# Interface mutations in a nanobody designed against a plasmid stabilization system protein

The site on this target, a plasmid stabilization system protein from Methanobacteriaceae, poses a problem of mixed chemistry. Nonpolar side chains from helix and strand lie among lysines, an arginine and a glutamate, so a binder has to cover hydrophobic surface while accommodating nearby charges.

Target sequence: MINMELEFKHSALKQLKSYKKKNPIAYKIIREQLGEVVKNPEDIRYKKVKRYPKYKRARKGNYRICFKVVDNCIYIGRIENRSKAYN

Starting nanobody (VHH): EVQLVESGGGLVQPGGSLRLSCAASGFTFSKSSMSWVRQAPGKGLEWVATILGDGSFIDYVDSVKGRFTISRDNAKKSLYLQMNSLRAEDTAVYYCAKTPFFSTNFDSRGQGTLVTVSS

Predicted starting complex, target first:
């Protein structure tokens, strides 16, 4: 029942704003996923990111949100397109 | 202890306006994302709008875009919702919530303020 704070890396916030402006369909998918992450950031379904193991990933559709929990804060580090994340 | 107190609800005709206020205490308001959520009679909670602590990002549910404006005054620890062009479907109890982005799980919310839009 402890509400965590939400912060964005500057580049991740710019990504979010760009999706909102330029790709509303993708933005709504990402927005929904952000809501799920902040509801339960410790969900066991979120797996570590291989190249950045301090981060976990949450995925919905073709998009991933890379985040970490530091102190009482959920820190959003990056928003990725799934096909690019594998390459 | 987090405390949130909503006010400004009432009865208004379609097309009318109301401004909701929320007084916050018990946490660092300026660092917290804040949201408005609403619950229409017989329905579940619906997220309405979110504003980041520094105001750098704001978003709304599609049904209220262009009609509602979320704002905050960090010096007064207050959150606001300006509601214009009100419609019958906006009838709900409105809650101020200390929650990050797009969440409807609101253990940290006030008691709500009723907005009724009716002829």

All structures and binding effects are computed rather than measured. Numbering is sequential along each chain and follows no antibody scheme. Residues belong to the binder unless assigned to the target. Each candidate is made from and compared with the baseline, the best design so far.

## 1. D59H and S103G

D59 in CDR2 forms salt bridges with target K20 and R31, and both hydrogen-bonds to and rests against target Y27. S103 in CDR3 grazes target V38.

The predicted effect on binding is strongly negative, and the baseline stands. No reliable binding geometry emerges. Losing a carboxylate between two positive charges is a plausible cause, although S103G may contribute.

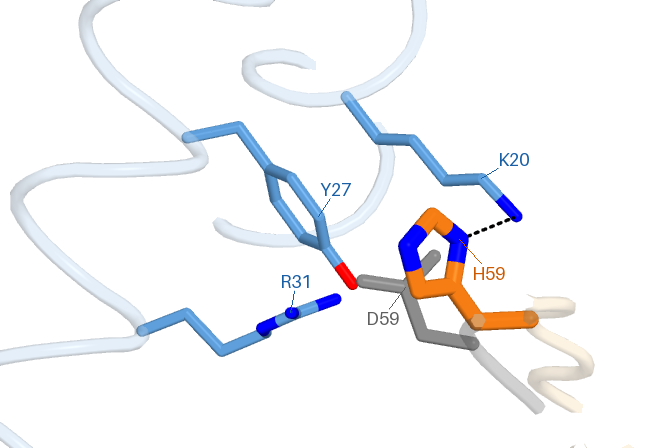
D59H beside target K20, Y27 and R31, with the old side chain gray, the new one orange and target residues blue. In every panel, a dashed line is a polar contact in that particular model; a bond that most other predictions lack is treated as absent in the text.

## 2. F102V, T104V and N105P

Of these CDR3 residues, F102 lies against target R31, while T104 and N105 make no lasting contact.

The computed verdict is that the mutations are inconsequential, and they are not kept. V102 only brushes target G35, and V104 and P105 remain uninvolved. F101 now meets target R31, which may compensate for the missing ring.

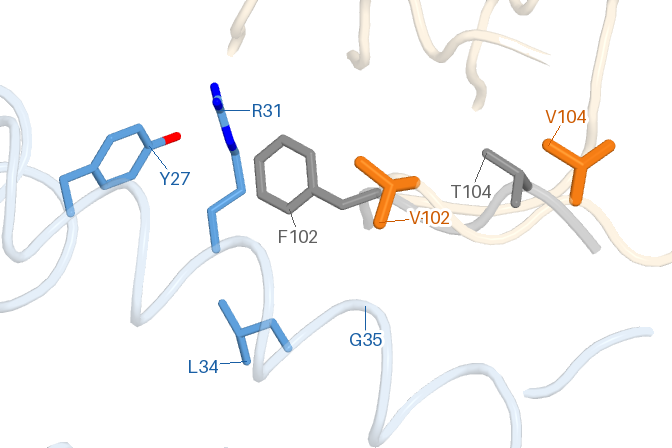
F102V and T104V with target Y27, R31, L34 and G35.

## 3. S56E, F57L and F102M

In CDR2, S56 makes a backbone hydrogen bond to target K17, and F57 nestles among target L13, L16, K17, K20 and Y27. F102 contacts target R31.

If these mutations are introduced, binding is predicted to weaken greatly, so the baseline stays. The nanobody cannot be placed with confidence. Leucine may cover this helical surface less fully than phenylalanine, but its effect is not isolated.

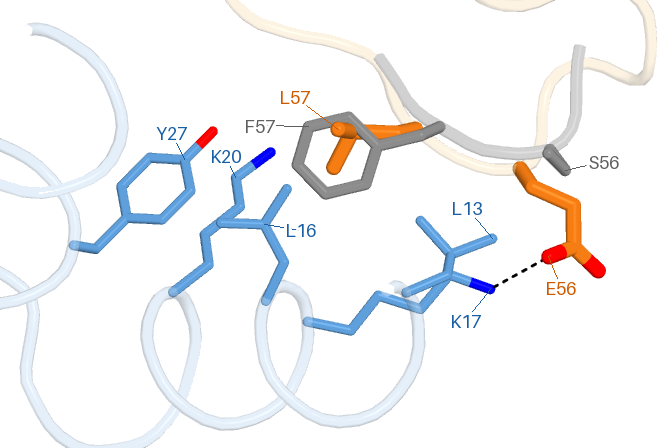
F57L and S56E with target L13, L16, K17, K20 and Y27.

## 4. S32G, S33F and D59Y

In CDR1, S32 hydrogen-bonds to target E5, and S33 lightly touches target E5 and L6. D59 links target K20, Y27 and R31.

The modelled effect is strongly negative, and the candidate is dropped. Its bound position is uncertain. Tyrosine cannot replace the salt bridges, and the CDR1 mutations may disturb the fit against the target strand.

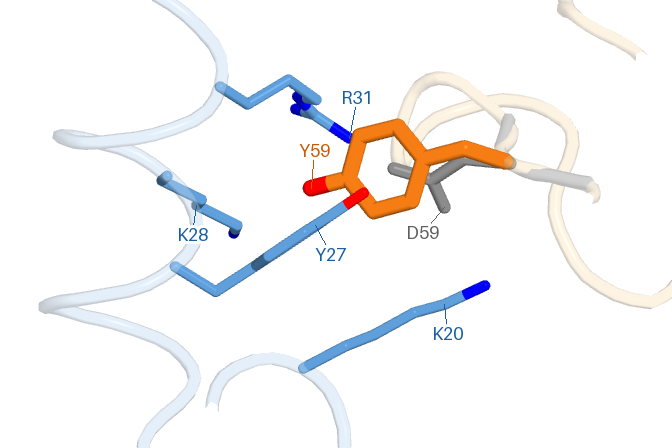
D59Y laid onto the baseline pose, with target K20, Y27, K28 and R31.

## 5. D59T and P100L

D59 pairs with target K20 and R31, while P100 in CDR3 rests on target V38.

The variant is predicted to be highly detrimental and is discarded. No dependable complex is obtained. Threonine is close to aspartate in size but uncharged, which suggests that charge matters here, though P100L could share responsibility.

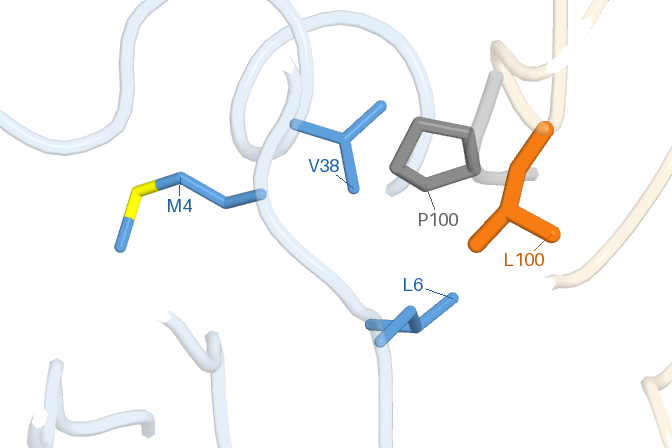
P100L laid onto the baseline pose, with target M4, L6 and V38.

## 6. S56Y and P100M

S56 makes its backbone hydrogen bond to target K17, and P100 contacts target V38.

With both mutations, binding is expected to stay about the same, and the baseline is retained. Y56 now lies against target L13, and M100 reaches target I2, M4, E5, L6, V38 and I74. F101 gains contact with target R31, but S32 and K98 lose their hydrogen bond and salt bridge to target E5. The added packing may simply offset these polar losses.

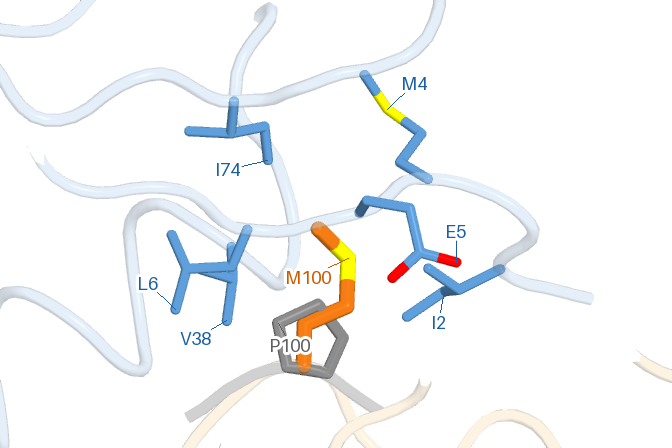
P100M with target I2, M4, E5, L6, V38 and I74.

## 7. F57R, F101I and S108G

F57 covers the helical patch around target L16 and K20. In CDR3, F101 sits against target L6, F8, L16 and L34, and S108 hydrogen-bonds to target N3.

The effect on predicted binding is strongly negative, and no mutation is kept. The contacts cannot be assigned reliably. Removing both aromatic rings probably costs hydrophobic burial, and arginine may be repelled by target K17 and K20.

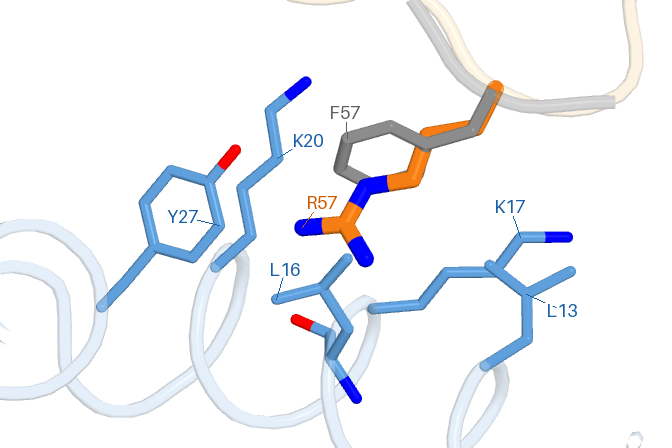
F57R laid onto the baseline pose, with target L13, L16, K17, K20 and Y27.

## 8. K98V

K98 in CDR3 makes a backbone hydrogen bond to target N3 and a salt bridge with target E5.

The computed verdict is beneficial, and K98V enters the baseline. V98 has no persistent target contact, and the hydrogen bond from S32 to target E5 also disappears. The contacts do not explain the gain.

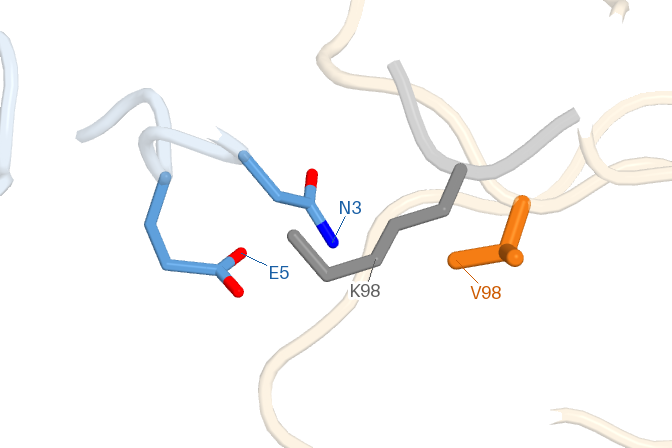
K98V with target N3 and E5.

## 9. S103T

S103 makes only glancing contact with target V38.

If threonine is introduced here, binding is predicted to weaken, so serine stays. T103 sits more fully against target V38, but F102 loses a contact that it makes with target L16 in this baseline. The extra methyl group may displace the loop in its current arrangement.

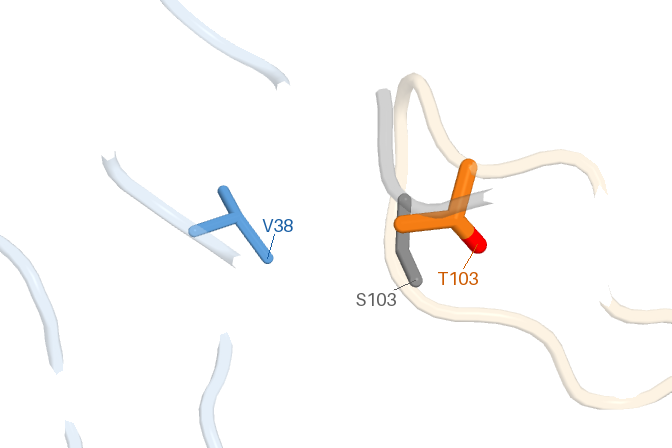
S103T with target V38.

## 10. V98K, F102T and F106D

In the baseline, F102 lies among target L6, L16, R31 and L34. V98 and F106, also in CDR3, have no stable target partner.

The predicted effect is positive, and all three mutations are carried forward. The nanobody shifts on the target. The restored K98 contacts target N3 and pairs with target E5, T102 rests on target G35, and D106 makes no lasting contact. S32 regains its hydrogen bond to target E5, and framework Y60 adds a backbone hydrogen bond to target R31, although K65 brings a like charge near that arginine. The new seating may account for the gain, which cannot be assigned to one mutation.

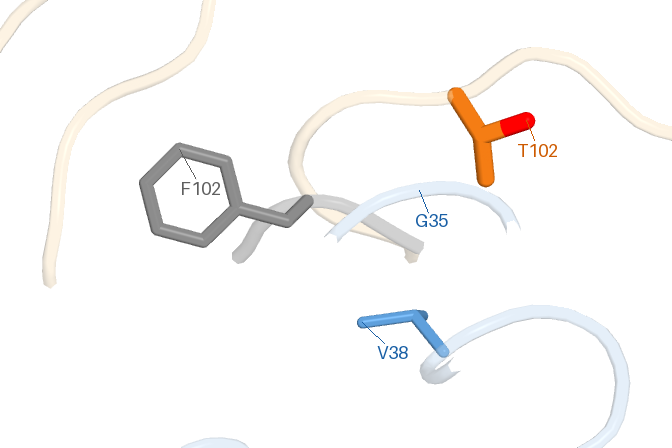
F102T with target G35 and V38, the old binder laid onto the new pose.

## 11. P100L and D106F

P100 lies against target L6 and V38, while D106 does not engage the target.

The variant is computed to be detrimental and is set aside. L100 contacts target M4, E5 and V38, and F106 finds no partner. D107 gains contact with target M1 and a hydrogen bond to the backbone of target I2, and K65 moves away from target R31. However, the K98 salt bridge and the Y60 hydrogen bond are lost, which may outweigh those gains.

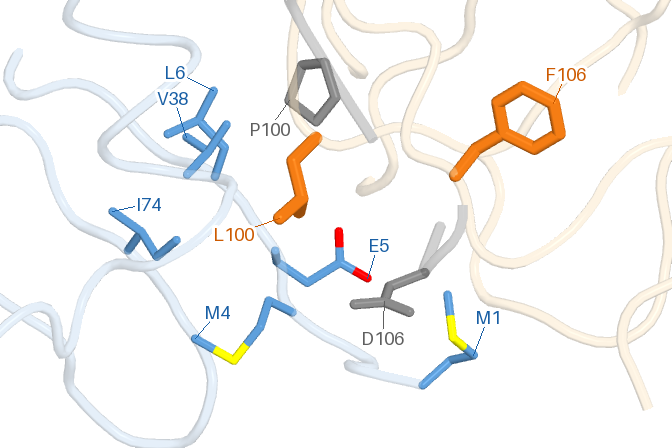
P100L and D106F with target M1, M4, E5, L6, V38 and I74.

## 12. T102I

T102 sits on the target helix at G35.

With isoleucine in its place, binding is expected to weaken, and threonine is kept. I102 contacts the same glycine, so the contacts alone offer no explanation. A smaller, more polar side chain may suit this spot in the current pose.

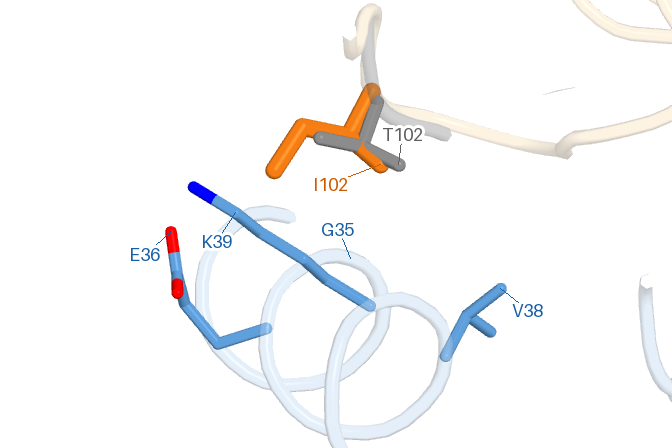
T102I with target G35, E36, V38 and K39.

## 13. P100G and F101V

P100 touches target L6 and V38, and F101 touches target L6, R31 and L34.

The modelled effect is strongly negative, leaving the baseline unchanged. No convincing bound arrangement is found. Glycine probably loosens the loop, while valine offers less nonpolar surface than the ring it replaces.

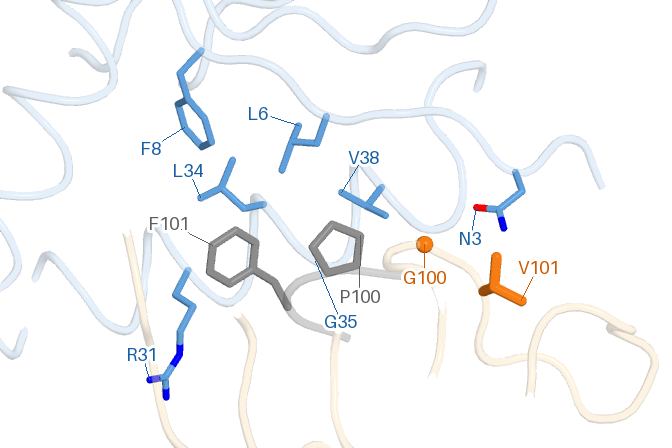
F101V and P100G laid onto the baseline pose, with target N3, L6, F8, R31, L34, G35 and V38.

## 14. T99I and S103T

T99 in CDR3 skims target N3 and V38, and S103 now has no consistent contact.

The computed verdict is beneficial, and this candidate becomes the baseline. I99 settles against target V38, while T103 grazes target K39. Better hydrophobic contact from isoleucine is a plausible reason. S103T alone is unfavorable in candidate 9, but the pose has since shifted, so its contribution here is unknown.

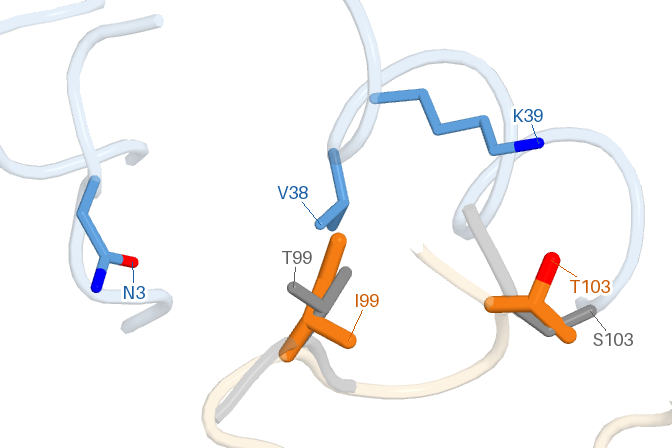
T99I and S103T with target N3, V38 and K39.

## 15. S32Y and D59Q

S32 hydrogen-bonds to target E5, and D59 still engages target K20, Y27 and R31.

If both are replaced, predicted binding weakens sharply, and the baseline holds. The interface is too uncertain to describe. Glutamine can form hydrogen bonds but lacks the charge that probably anchors CDR2, and tyrosine may crowd target E5.

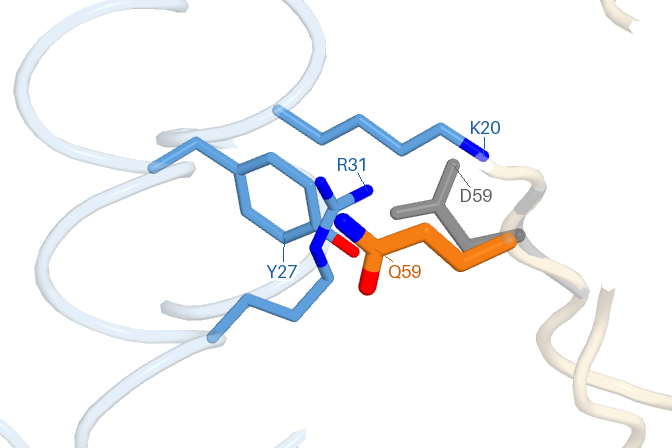
D59Q laid onto the baseline pose, with target K20, Y27 and R31.

## 16. S33N, P100L and T102R

S33 brushes target E5 and L6, P100 rests on target L6 and V38, and T102 contacts target G35 and K39.

The predicted effect is strongly negative, and the mutations are rejected. N33 makes hydrogen bonds with target E5 and L6, both involving backbone atoms. L100 retains only target L6, and R102 keeps the partners of threonine. Meanwhile, I99 loses target V38 and F101 loses target L6. Disrupted CDR3 packing and a positive charge beside target K39 are likely contributors.

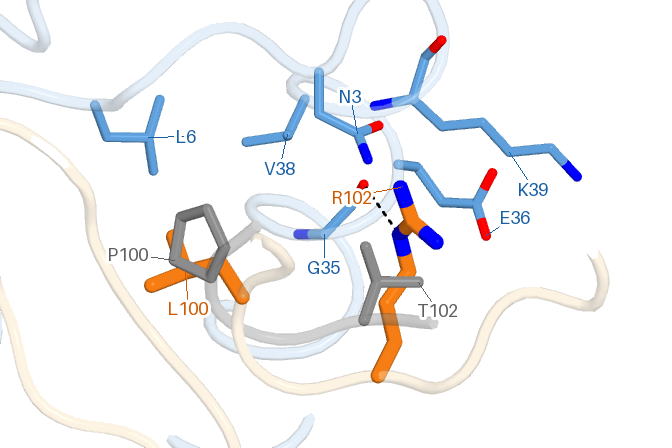
T102R and P100L with target N3, L6, G35, E36, V38 and K39.

## Final design and target preferences

Candidate 14 is the best design overall, differing from the start by T99I, F102T, S103T and F106D. It is predicted to bind far better than the starting nanobody, and its interface is modelled with confidence.

Final sequence: EVQLVESGGGLVQPGGSLRLSCAASGFTFSKSSMSWVRQAPGKGLEWVATILGDGSFIDYVDSVKGRFTISRDNAKKSLYLQMNSLRAEDTAVYYCAKIPFTTTNDDSRGQGTLVTVSS

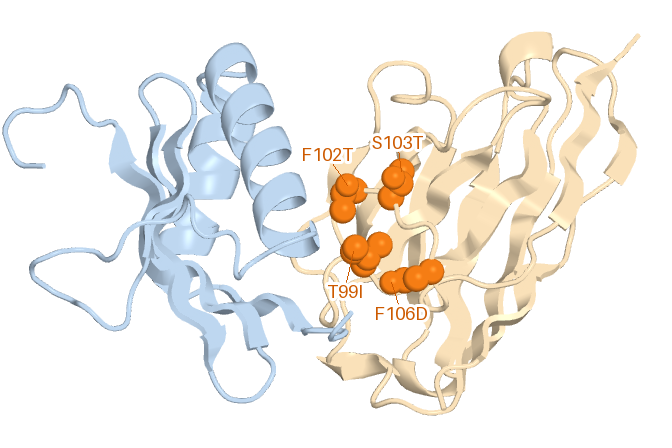
The final complex, with the target pale blue, the binder pale orange and side chains that differ from the start as orange spheres.

In CDR2, the predictions favor an aromatic F57 on the helical patch around target L13, L16 and Y27, and an acidic D59 between target K20 and R31. Every candidate that replaces either residue, or F101, fares far worse, although always with other mutations present. L52 adds contact with target F8, while framework W47 and Y60 engage target R31 and D62 pairs with target K28.

In CDR3, they favor a nonpolar run of I99, P100 and F101 over target L6, L34 and V38, followed by a small, polar T102 at target G35. S32 and K98 provide polar partners for target E5, although K98 is dispensable in the starting background. T103 and D106 accompany gains without a clear role at the interface.

The predictions argue against neutralizing position 59, removing the rings at 57 and 101, or enlarging T102 in the final pose. Leucine and glycine at position 100 appear only in poorer candidates, whereas methionine is tolerated alongside S56Y. New contacts that come at the cost of existing ones do not reliably improve predicted binding.